Mutating a nanobody against the RNA-binding protein YhbY

The surface this nanobody covered was a patch of helix and neighbouring loops, where hydrophobic side chains lay beside acidic ones. It belonged to YhbY, a ribosome assembly RNA-binding protein from Bacillota. All structures and outcomes here were computed from models of the interface, and none was measured.

The target sequence: MMLTKKEKNQLKKAATNLKPVVLIGKDGITQNVIQSIQQVIKKQELIKISILKTYSGLEKEELAELLASVTSSEVVFIIGRTIILYKKNKEINAYGTN

The starting nanobody, numbered sequentially along its chain: QVQLVESGGSLVQPGGSLRLSCAASGRTDILTDMGWFRQAPGKEREFVAAIFLYGSTINYADSAKGRFTLSRDNTKNTVYLQMNSLKPDDTAVYYCAAADLNGRLRRAEDAAYWGQGTQVTVSS

At the outset, the binder's CDR1 loop rested Thr32 against target Leu58. In CDR2, Phe52 met target Glu62, and Tyr54 lay across target Leu66, Ser69 and Val70. From CDR3, Leu101 and Asn102 reached the target loop around Ile29, while Arg104 formed a salt bridge with target Glu62.

1. Phenylalanine 52 to tyrosine, tyrosine 54 to aspartate and arginine 104 to glycine on the binder: predicted binding went down against the start. No reliable pose emerged. Removing the ring at 54 and the salt bridge at 104 may both have hurt, but their effects could not be separated.

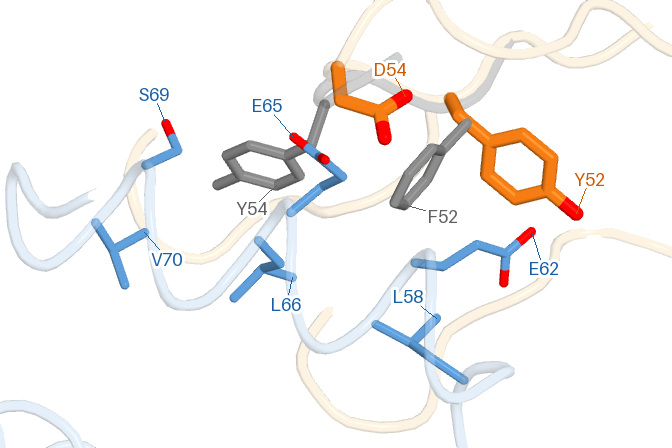
Tyrosine 54 to aspartate and phenylalanine 52 to tyrosine, overlaid on the earlier pose, with old side chains gray, new ones orange and target residues, including Glu62 and Leu66, blue. Here and below, any dashes link polar atoms that lie close in one sampled model; the text follows the consensus of the predictions, so the two can differ.

2. Next came threonine 32 to alanine, and the verdict was a predicted gain. Threonine had leaned on target Leu58; alanine only grazed target Leu66, and binder Phe52 now settled against Leu58. Perhaps the smaller side chain made room for the ring. This became the working design.

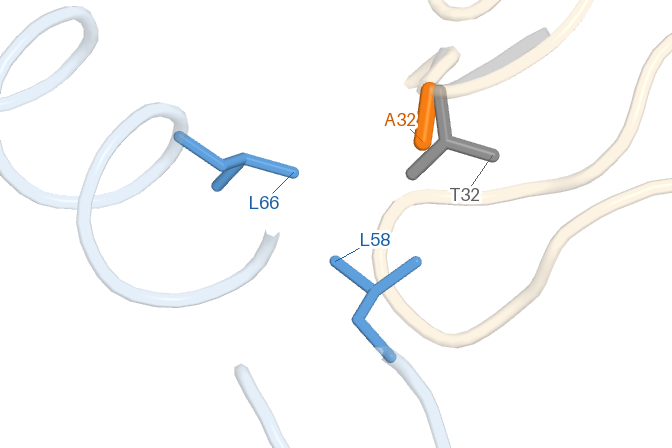
Threonine 32 to alanine, with target Leu58 and Leu66.

3. The variant with alanine 32 to aspartate, phenylalanine 52 to serine and asparagine 102 to glutamate showed a large loss in computed affinity. It could not be placed with confidence. It gave up a ring and added negative charge facing an already acidic patch, either of which could have been costly.

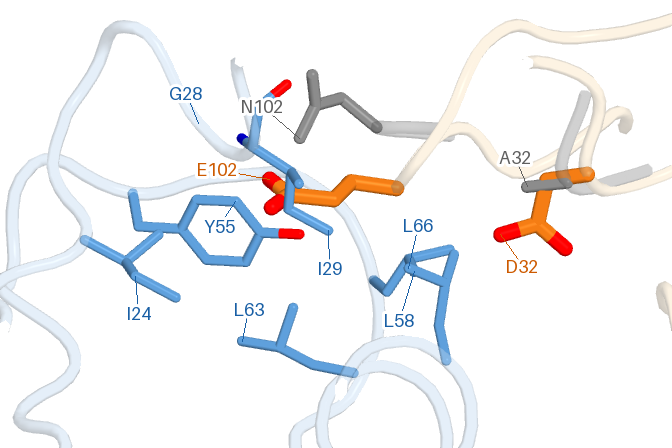
Asparagine 102 to glutamate and alanine 32 to aspartate, overlaid on the earlier pose, with target Ile29, Tyr55, Leu58 and Leu66.

4. The glycine 55 to lysine variant was predicted to perform worse than the working design. This CDR2 position only brushed target Glu65 before and after, and no salt bridge appeared despite the opposite charges. The contacts left the loss unexplained.

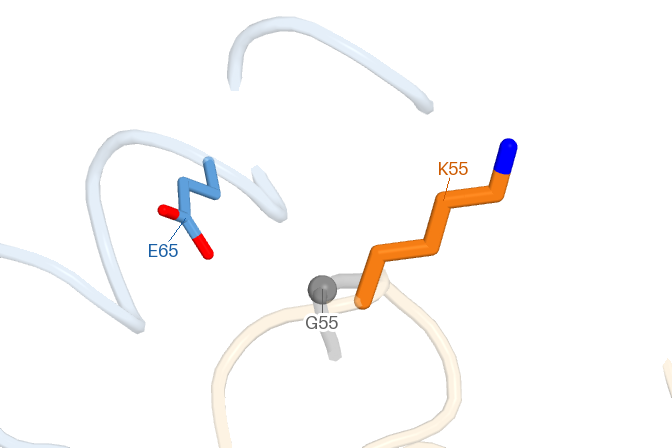
Glycine 55 to lysine, with target Glu65.

5. I called glycine 103 to arginine a winner for predicted binding, and it was carried forward. Like the glycine, this CDR3 arginine scarcely reached target Leu58, but its neighbour Asn102 gained a hydrogen bond to target Tyr55. Replacing a flexible glycine may have steadied the loop.

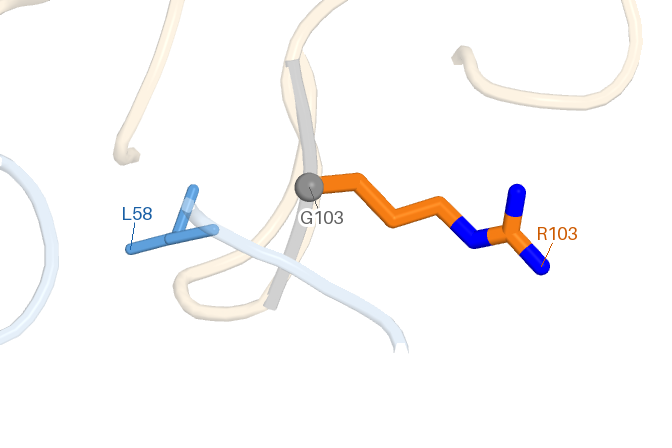
Glycine 103 to arginine, with target Leu58.

6. The binder bearing aspartate 29 to glutamate, threonine 57 to serine and arginine 103 to isoleucine was modelled to engage the target more tightly, and became the working design. Position 29 still made no lasting contact, Ser57 now skimmed target Glu62, and Ile103 grazed target Leu58 as arginine had. Such faint contacts did not explain the gain, and no single mutation could claim it.

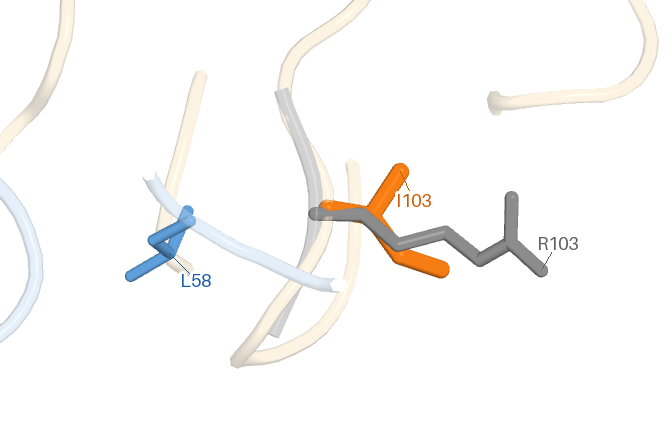
Arginine 103 to isoleucine, with target Leu58.

7. Isoleucine 30 to aspartate, tyrosine 54 to phenylalanine and arginine 104 to asparagine sent predicted binding far down. Binder Asp30 gained a hydrogen bond to target Gln31, and Phe54 kept the tyrosine's packing partners. However, position 104 left target Leu58 and traded its salt bridge with Glu62 for a hydrogen bond, while binder Phe52 lost target Leu66. I suspected the missing arginine, though no round isolated it.

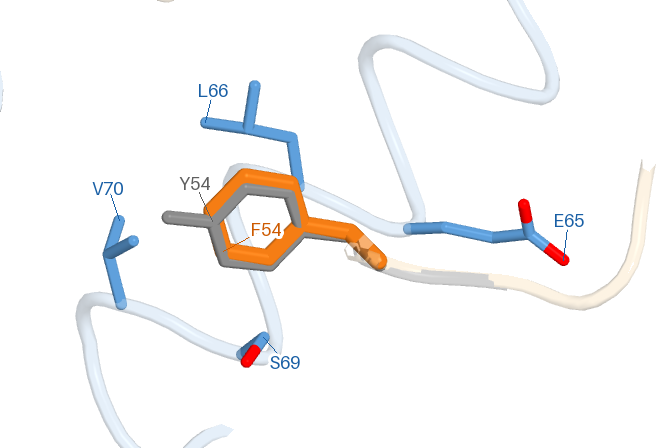
Tyrosine 54 to phenylalanine, with target Leu66, Ser69 and Val70.

8. For glutamate 109 to aspartate, the computed verdict was neutral. Neither acid at this CDR3 position made sustained contact with the target, so shortening it plausibly mattered little. The working design kept glutamate.

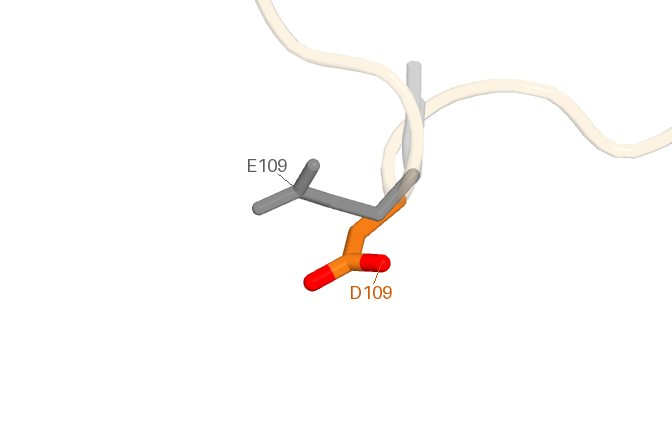
Glutamate 109 to aspartate, with no target residue near enough to draw.

9. Phenylalanine 52 to arginine brought a large loss in predicted affinity. The ring had nestled among target Leu58, Glu62 and Leu66, whereas the variant had no trustworthy pose. A positive charge might seem suited to the glutamate, but it was probably a poor partner for the leucines.

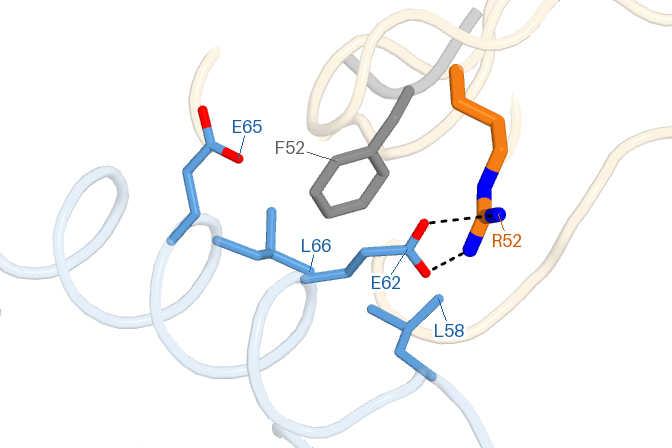
Phenylalanine 52 to arginine, with target Leu58, Glu62, Glu65 and Leu66.

10. The asparagine 102 to tyrosine variant performed far worse than the working design in the model. Asparagine had fitted against target Gly28 and Ile29, hydrogen bonding to the Ile29 backbone and to target Tyr55. With tyrosine the pose was uncertain; a bulky ring presumably could not reproduce the small amide's bonds.

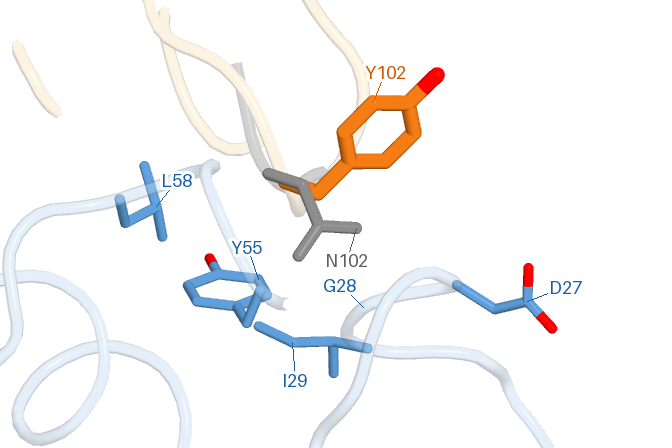
Asparagine 102 to tyrosine, with target Gly28, Ile29 and Tyr55.

11. I called asparagine 102 to phenylalanine a heavy loser for predicted binding. Again no dependable pose was found. Phenylalanine brought similar bulk with no polar group, which fitted the idea that this target loop favored a compact hydrogen-bonding partner.

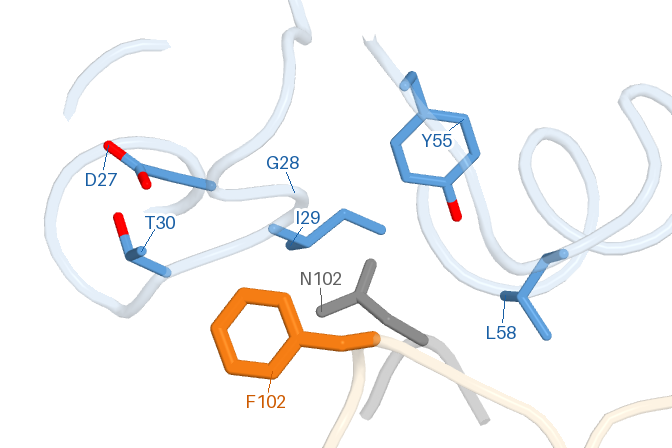
Asparagine 102 to phenylalanine, with target Gly28, Ile29 and Tyr55.

12. The binder bearing phenylalanine 52 to tryptophan was expected to hold the target less tightly than the working design. Tryptophan kept the packing against target Leu58, Glu62 and Leu66, and even added a hydrogen bond to Glu65. The contacts did not account for the loss, though the larger ring may have fitted less comfortably.

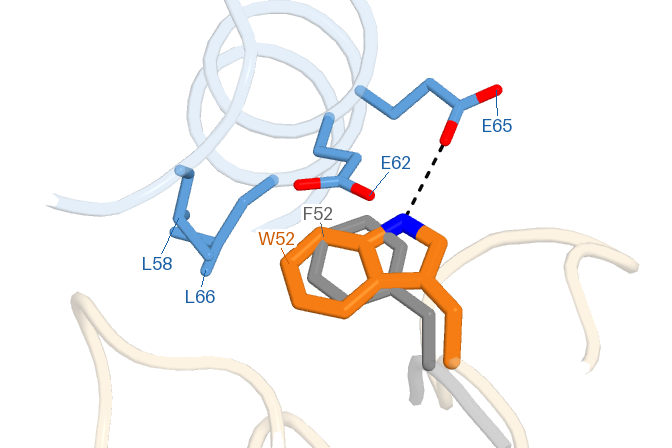
Phenylalanine 52 to tryptophan, with target Leu58, Glu62, Glu65 and Leu66.

13. Isoleucine 30 to valine, phenylalanine 52 to methionine and serine 57 to alanine: modelled binding went down. Positions 30 and 57 kept their glancing contacts, and binder Ser56 gained hydrogen bonds to target Glu65. Methionine held target Glu62 and Leu66 but lost Leu58. A flexible chain may have filled the space less well than a flat ring, although the other mutations could have contributed.

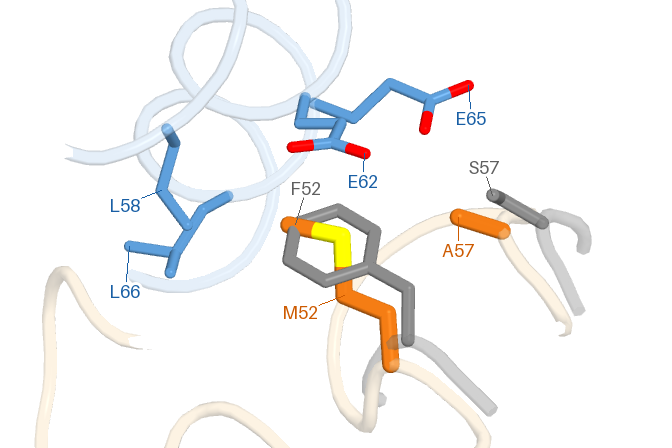
Phenylalanine 52 to methionine and serine 57 to alanine, with target Leu58, Glu62, Glu65 and Leu66.

14. For tyrosine 54 to valine, the verdict was a large predicted loss. Valine lay against target Glu65, Leu66 and Ser69 but missed Val70. Binder Phe52 exchanged target Leu58 and Leu66 for Glu65, and binder Asn102 lost its bond to target Tyr55. The shorter side chain seemed to unsettle the wider interface.

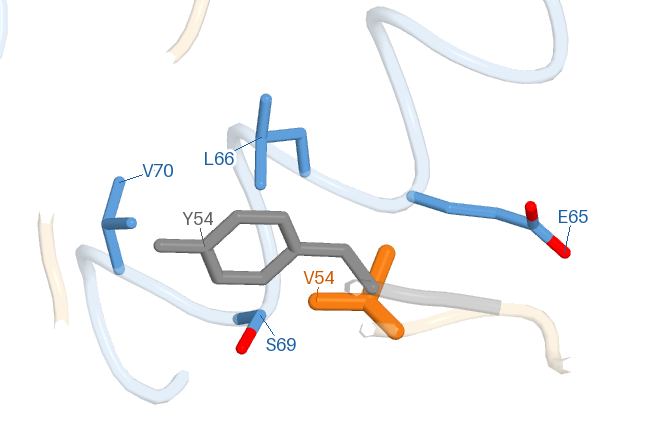
Tyrosine 54 to valine, with target Glu65, Leu66, Ser69 and Val70.

15. Tyrosine 54 to asparagine gave a steep loss in computed affinity. Position 54 no longer held the target, although binder Leu53 and Ser56 picked up contacts on the helix. Binder Phe52 again lost target Leu66, and Asn102 its bond to target Tyr55. Together with the valine, this suggested that the broad ring helped seat both CDR2 and CDR3.

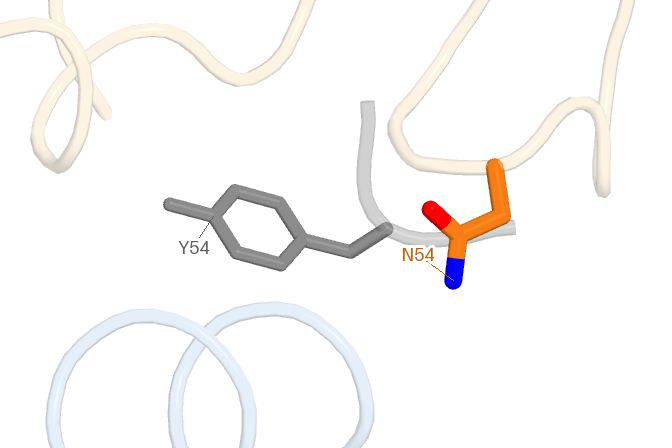
Tyrosine 54 to asparagine, with the old binder overlaid on the new pose and no target residue near enough to draw.

16. The asparagine 102 to glutamine variant was predicted to perform far worse than the working design. Glutamine kept the contacts with target Gly28 and Ile29, including the backbone hydrogen bond, and also reached Leu58. But the bond to target Tyr55 disappeared, and binder Tyr54 shifted from target Val70 to Glu65. The same amide, one carbon farther out, apparently no longer fitted.

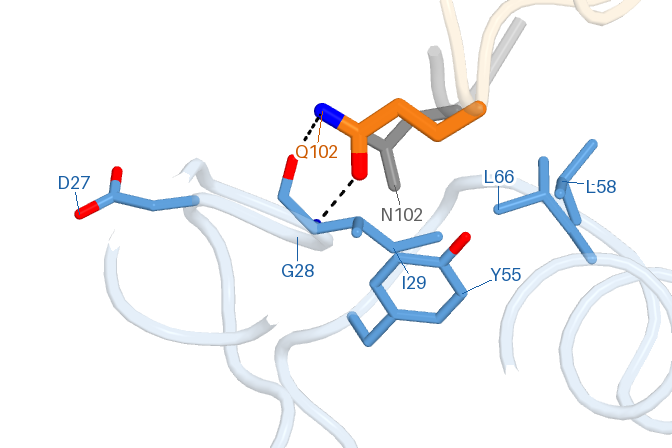
Asparagine 102 to glutamine, with target Gly28, Ile29, Tyr55 and Leu58.

17. I called asparagine 102 to arginine a loser for predicted binding, by a wide margin. Arginine gave up the asparagine's packing and hydrogen bonds, and merely skirted the target from Tyr55 to Leu58. It was probably too long for the niche beside target Ile29.

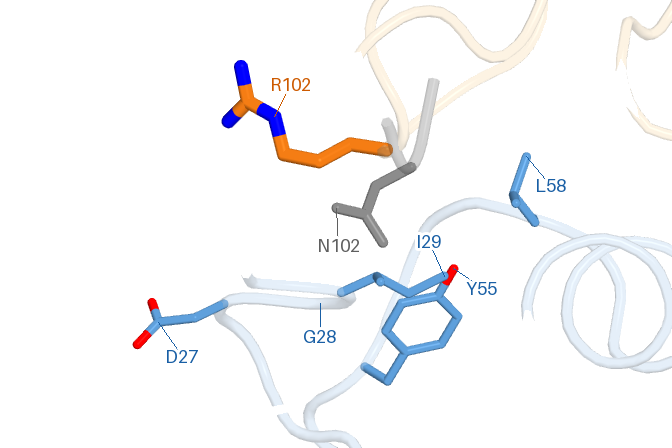
Asparagine 102 to arginine, with target Gly28, Ile29, Tyr55 and Leu58.

The best design was therefore the one from round 6, predicted to bind far better than the start. It carried aspartate 29 to glutamate, threonine 32 to alanine, threonine 57 to serine and, by way of arginine, glycine 103 to isoleucine.

Its sequence: QVQLVESGGSLVQPGGSLRLSCAASGRTEILADMGWFRQAPGKEREFVAAIFLYGSSINYADSAKGRFTLSRDNTKNTVYLQMNSLKPDDTAVYYCAAADLNIRLRRAEDAAYWGQGTQVTVSS

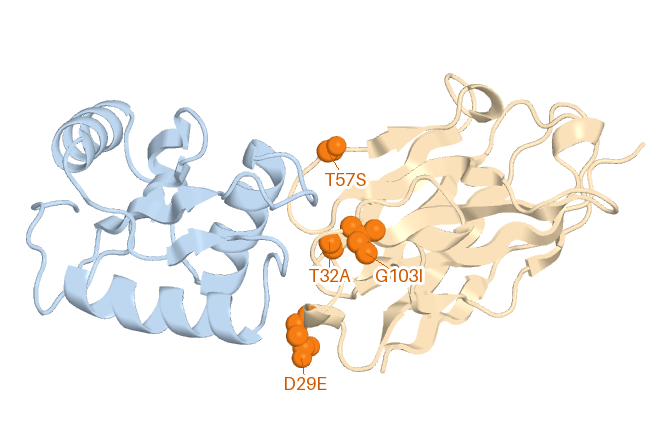
The final complex, with the target pale blue, the binder pale orange and side chains that differ from the start as orange spheres.

So what did this target want? The predictions favored an interface carried by binder Phe52, Tyr54, Leu101, Asn102 and Arg104. Position 52 did best with a plain phenyl ring between target Leu58 and Leu66, and position 54 with an aromatic side chain reaching target Val70. Position 102 called for asparagine's short amide, bonded to the target's Ile29 backbone and Tyr55. Leu101 supplied hydrophobic contact with target Leu66 but was never varied, and Arg104 supplied a positive charge for target Glu62 but was never varied alone.

The predicted gains came from around that core, notably a small residue at 32 and a replacement for glycine at 103. The predictions argued against lysine at 55, larger side chains at 102, small ones at 54, and charge or extra bulk at 52. A new hydrogen bond to target Glu65 was never enough to make up for altering the core.